A nanobody against a Bacteroidota winged helix-turn-helix protein

The target is a winged helix-turn-helix domain-containing protein from Bacteroidota, and the sequence used here may be just one domain of it. The nanobody's site is a largely helical surface next to the target's N-terminal loop.

Target sequence: HVQQLTEREACLIEYLYLNHNQLLKRDQILMSVWKKDDYFTGRSMDVFISRLRKYFNSDPKIKIESVRNIGLEFKIEKP

Starting nanobody: QVQLQESGGGLVQAGGSLRLSCAASRSSISNYRMNWYRQPPGMQRELVATIFIIGKLEYADSVKGRFTISRDRARNTVYLQMNSLKPEDTGVYYCNAERFVLPRLGIEDYWGQGTQVTVSS

Modelled complex:
């Protein structure tokens, strides 16, 4: 089963993948993917992260882990 | 499944310029990492330039400062501006589109048919 991605989802996944296994601050992600760091883009990012977590739910080697309102890490375990 | 059509190749003298186009259909290029490859005569295909989905640009060392990759989302087209061309730049240039496939983070890619670039001395 292949999940179709919106443009924003594809861009976000690419950014997280390029920086996998590293803590990324919220403003860093927002400035890179949304080109803005404000209240509304922050809320939009939270929605997209929630969607991505659902997409990856079936693969235990891939996780998006949050660090208490600081940022997140896109974790990818090797086989 | 995106379809790609290259154009703009031709014969040019050393020091000249060419602009290659890669027109995409059936899907938006906004969802793909877009690459230009080239295959010199008798050699393996090699990566020349990349424009990432996020907009980051990367180039092979041999073309840095001379080639520029860009995209026009409204025209669904990717370009390769090639300046200060050298005979070593001769080859077939291919447009390539890559996308992530979820949930396993696989990569699928798609290729155009290629356009010939010949740089004479």

Residues are numbered sequentially along each chain, not by an antibody scheme. All structures and changes in binding described here come from computation, not measurement.

In the starting model, the binder's CDR2 residues Phe52, Ile53 and Ile54 gather around Glu14 on a target helix. In CDR3, Phe100 lies on the same helix, Val101 meets target Val2, and Leu102 and Leu105 reach a hydrophobic patch around target Phe56. Ser30 and Asn31 of CDR1 and framework Arg73 contact target Glu7. Each candidate is built on the best design so far, called the parent, and compared with it.

The first candidate, L105D in CDR3, is predicted to bind far worse than the parent. The leucine sits among target Tyr17, Phe56, Ile62, Phe74 and Ile76, whereas the aspartate variant cannot be placed reliably on the target. The likely cause is the cost of stripping water from a charged group on such a nonpolar surface.

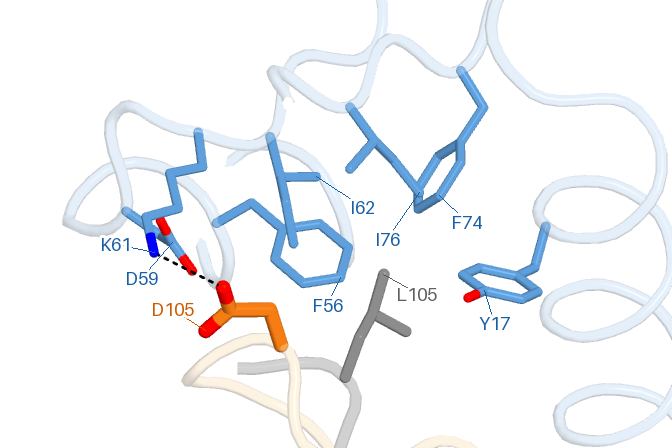
L105D beside target Tyr17, Phe56, Ile62, Phe74 and Ile76, with the old side chain gray, the new one orange and target residues blue. Each close-up shows one of several predicted models, with close polar atoms joined by dashes; the discussion ignores those that don't recur across predictions.

I53N, in CDR2, scores below the parent. Ile53 rests against target Ala10, Cys11 and Glu14, and its backbone hydrogen-bonds to Glu14. Asparagine keeps all of this except the Ala10 contact, while elsewhere binder Ile54 loses target Ser32 and binder Leu105 loses target Ile76. A polar amide seems a poorer match for this part of the helix than a branched hydrocarbon.

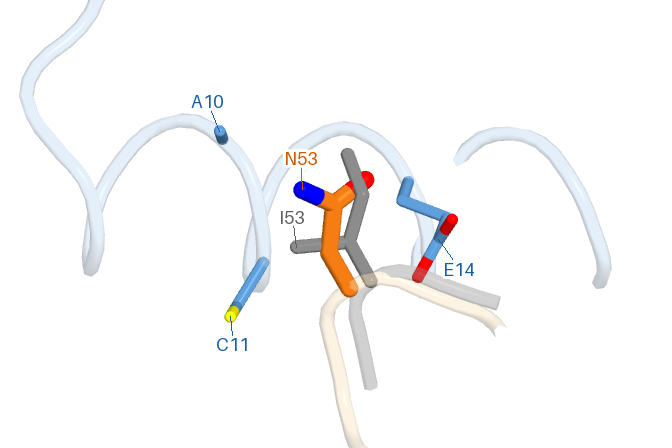
I53N with target Ala10, Cys11 and Glu14.

The CDR1 substitution R33P is expected to hurt. Arginine only grazes target Glu14 and Leu18, and proline grazes Glu14 alone, so the contacts explain little. Losing a positive charge near the glutamate may matter, as may proline's restriction of the backbone.

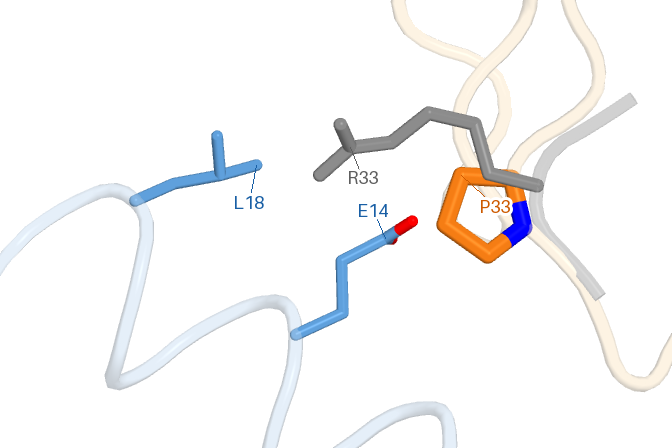
R33P with target Glu14 and Leu18.

R104G, in CDR3, scores about level with the parent and is not kept. The arginine brushes target Asp59 and Ile62, and glycine makes no lasting contact. This side chain appears to contribute little, despite the acidic residue nearby.

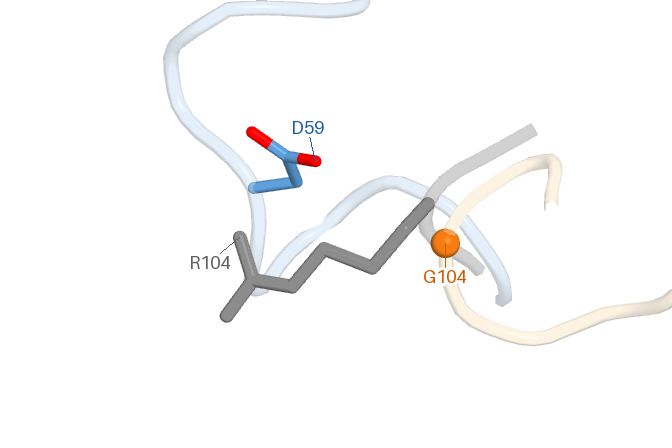
R104G near target Asp59.

Back in CDR2, I53Y gives a large predicted loss. Where isoleucine fits against target Ala10, Cys11 and Glu14, tyrosine yields no dependable model of the complex. The binder's backbone is close enough here to hydrogen-bond to the target, so there is probably too little room for an aromatic ring.

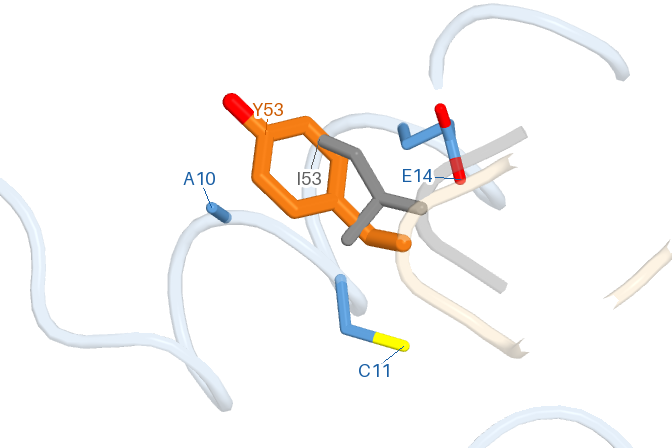
I53Y with target Ala10, Cys11 and Glu14.

Pairing I53Y with R104Y also underperforms in silico by a wide margin. The parent has close helix contacts at binder position 53 and only glancing ones at 104, and the candidate has no trustworthy bound arrangement to compare with them. I53Y alone is enough for a loss of this kind, so R104Y offers no evident rescue, and its own effect is unknown.

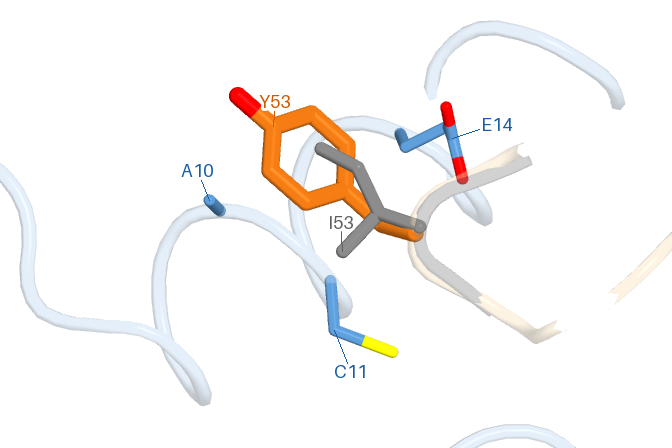
The I53Y substitution of this pair, with target Ala10, Cys11 and Glu14.

L102S, in CDR3, scores far below the parent. Leu102 nestles among target Leu5, Ile13, Tyr55 and Phe56, bridging the N-terminal loop and the helical surface. With serine, the nanobody's placement becomes uncertain. A small hydroxyl side chain presumably leaves this hydrophobic pocket unfilled.

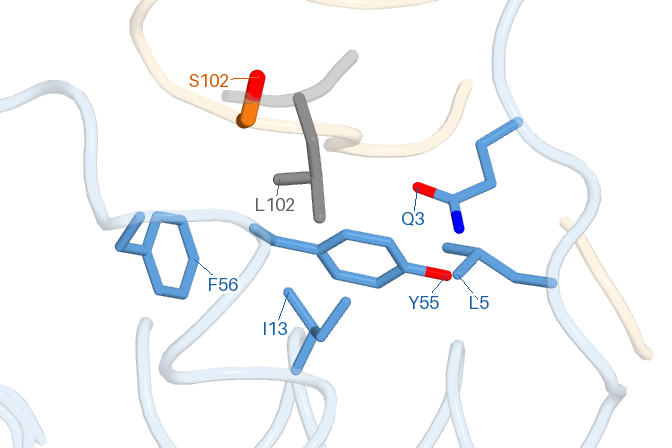
L102S with target Gln3, Leu5, Ile13, Tyr55 and Phe56.

A candidate combining F100I and L102K in CDR3 is predicted to bind much worse. In the parent, Phe100 covers target Ile13, Glu14 and Tyr17 while Leu102 occupies the neighboring pocket, and with both replaced no convincing complex emerges. A lysine charge in that pocket is a plausible cause, but so is the missing ring at position 100, and the two cannot be separated.

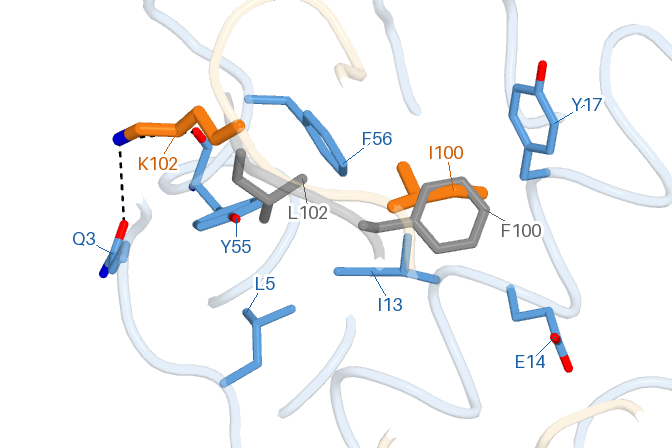
F100I and L102K with target Leu5, Ile13, Glu14, Tyr17, Tyr55 and Phe56.

R104P leaves predicted binding essentially unchanged, and the parent stays. Like arginine, proline skims target Asp59. Binder Leu102 gains contact with target Gln3, and binder Leu105 gains a backbone hydrogen bond to target Asp59 while losing target Ile76. Since both glycine and proline are tolerated, position 104 seems to demand neither a charge nor a long side chain.

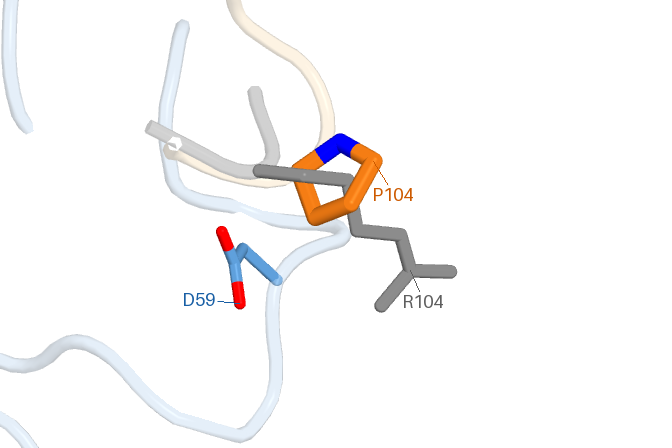
R104P near target Asp59.

I54V, in CDR2, is roughly neutral in silico and is not carried forward. Isoleucine touches target Cys11, Tyr15, Ser32 and Val33. Valine, one carbon smaller, retains Cys11, Ser32 and the backbone hydrogen bond to target Glu14, while binder Leu105 slips away from target Ile76. The contacts given up appear to count for little in this parent.

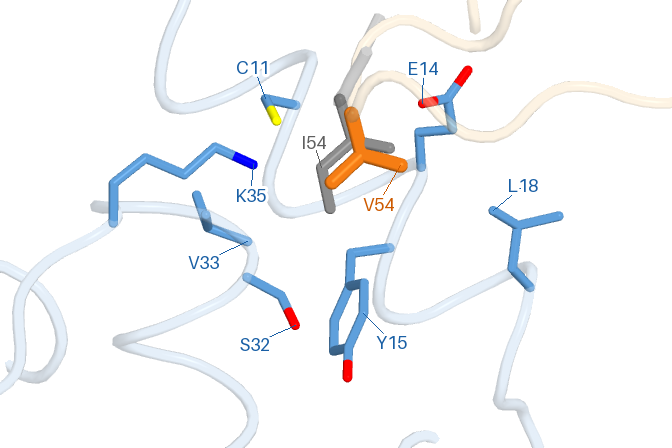
I54V with target Cys11, Glu14, Tyr15, Ser32 and Val33.

F100Y, in CDR3, is expected to help, and this candidate becomes the parent. Tyrosine lies on the same target residues as phenylalanine, namely Ile13, Glu14 and Tyr17, so no new contact accounts for the gain. One possibility is that the ring preserves the packing while the hydroxyl better suits a partly polar surface.

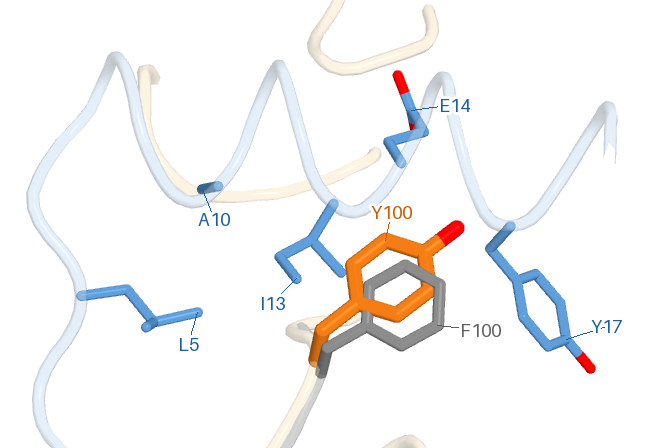
F100Y with target Leu5, Ala10, Ile13, Glu14 and Tyr17.

N31A, in CDR1, scores about the same as this new parent and is set aside. Here Asn31 leans on target Glu7, whereas alanine makes only faint contact with target Leu5, Glu7 and Ala10. The amide therefore looks dispensable.

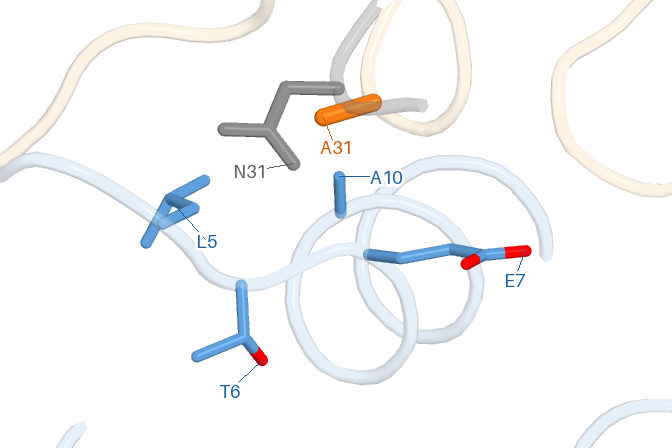
N31A with target Leu5, Thr6, Glu7 and Ala10.

L102I brings a predicted gain and joins F100Y in the parent. Both leucine and isoleucine contact target Leu5, Ile13, Tyr55 and Phe56, and both form a main-chain hydrogen bond with the backbone of target Gln3. Isoleucine also packs against Gln3, and binder Asn31 picks up a hydrogen bond to the backbone of target Leu5. Moving the branch closer to the main chain may improve the fit along the target's N-terminal loop while keeping the pocket filled with hydrocarbon.

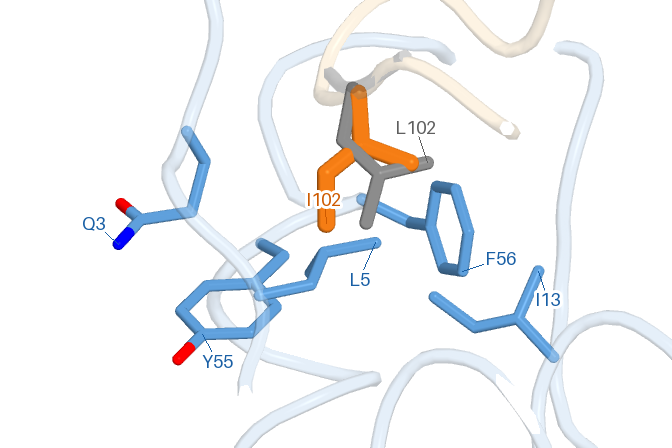
L102I with target Gln3, Leu5, Ile13, Tyr55 and Phe56.

With F52V in CDR2, the nanobody is predicted to bind far worse. Phenylalanine spans target Glu14 and Leu18, but valine reaches only Glu14, and binder Ile54 also loses target Tyr15 and Ser32. Hydrophobic character alone is apparently insufficient. The ring probably supplies the reach to Leu18 and helps seat the rest of the loop.

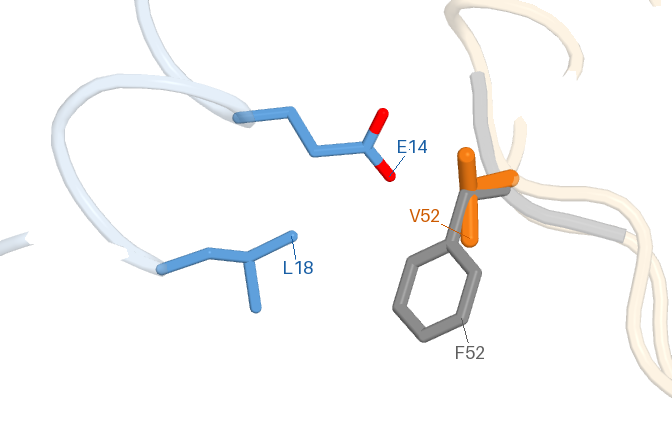
F52V with target Glu14 and Leu18.

N31L in CDR1 together with I54F in CDR2 outperforms the parent in silico, and both substitutions are carried forward. Leu31 packs against target Glu7 in place of the asparagine's hydrogen bond to target Leu5, and the salt bridge between binder Arg73 and target Glu7 disappears. Phe54 gives up target Cys11 and Val33, keeps Tyr15 and Ser32, and adds packing against Glu14 and Leu18. Its backbone still hydrogen-bonds to target Glu14 and now also to target Lys35. The ring's new contacts are an appealing explanation, but neither substitution is tested alone, so the gain belongs to the pair.

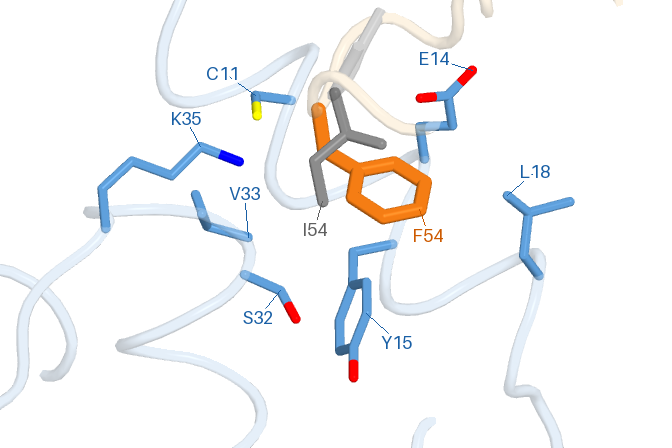
The I54F substitution of this pair, with target Cys11, Glu14, Tyr15, Leu18, Ser32, Val33 and Lys35.

F52N scores far below the updated parent. The phenylalanine still lies across target Glu14 and Leu18, and replacing it with asparagine leaves no well-defined binding mode. A smaller polar residue and a smaller nonpolar one have now both fared badly here, which suggests that the size and flat shape of the ring matter.

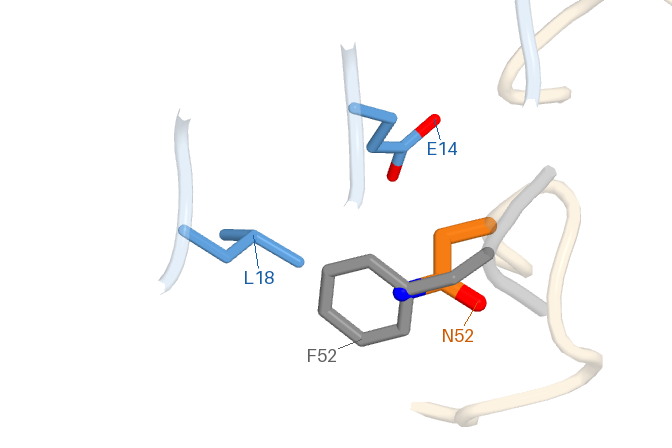
F52N with target Glu14 and Leu18.

P103W, in CDR3, is expected to hurt considerably. Proline sits lightly against target His1, Tyr55, Phe56, Ser58, Asp59 and Ile62, whereas tryptophan presses on target His1 and Gln3. Binder Tyr100 and Ile102 gain hydrogen bonds from their backbones to Gln3, but Ile102 loses its pairing with that residue's main chain, and binder Val101 loses target Val2. The bulky ring, or the absence of proline's rigidity, probably disturbs how CDR3 lines up with the target's N-terminal loop, and the new contacts do not make up for it.

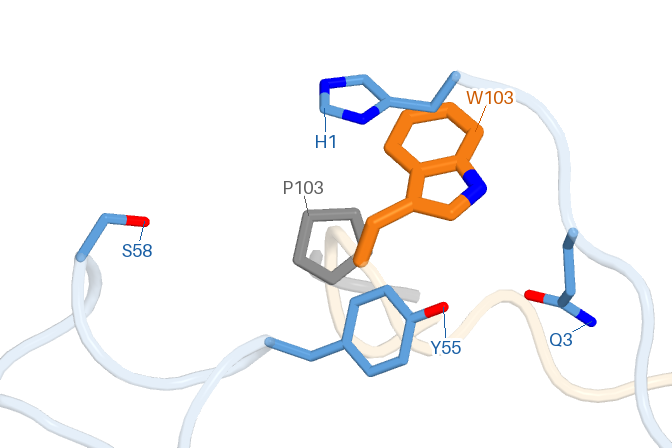
P103W with target His1, Gln3, Tyr55 and Ser58.

The best design overall carries N31L, I54F, F100Y and L102I. It is predicted to bind far better than the starting nanobody, and its interface is modelled with confidence.

Final nanobody: QVQLQESGGGLVQAGGSLRLSCAASRSSISLYRMNWYRQPPGMQRELVATIFIFGKLEYADSVKGRFTISRDRARNTVYLQMNSLKPEDTGVYYCNAERYVIPRLGIEDYWGQGTQVTVSS

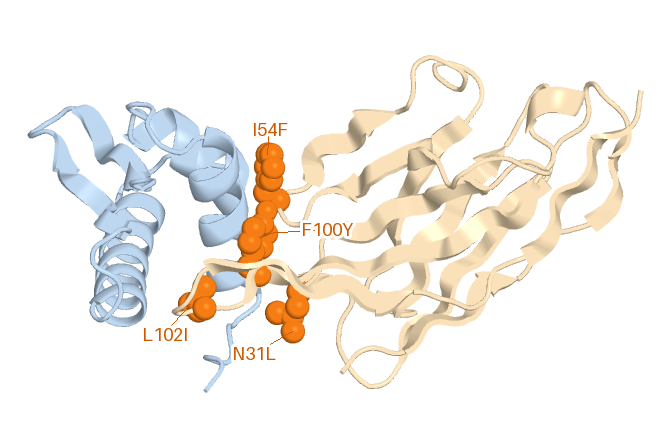
The whole final complex, with the target pale blue, the binder pale orange and the side chains that differ from the start as orange spheres.

Against this target, the predictions favor closely fitted hydrophobic side chains in CDR2 and CDR3, supported by hydrogen bonds from the binder's backbone to target Glu14 and Gln3. In CDR2, that means phenylalanine at 52 to reach target Leu18, and a compact aliphatic residue such as isoleucine at 53 against target Ala10 and Cys11. Position 54 accepts nonpolar residues of several sizes, with phenylalanine favored when accompanied by leucine at 31. In CDR3, the preference is for tyrosine at 100 over target Ile13, Glu14 and Tyr17, isoleucine at 102 in the pocket by target Leu5 and Tyr55, and leucine at 105 against target Phe56, Ile62 and Phe74.

The predictions also favor keeping binder Pro103 and Arg33, the latter forming a salt bridge with target Glu14 in the final model, although each is compared with only one alternative. Binder positions 104 and 31 look the most open to variation. The changes to avoid are polar or charged side chains at 53, 102 and 105, smaller residues at 52, and bulky aromatic rings at 53 or 103.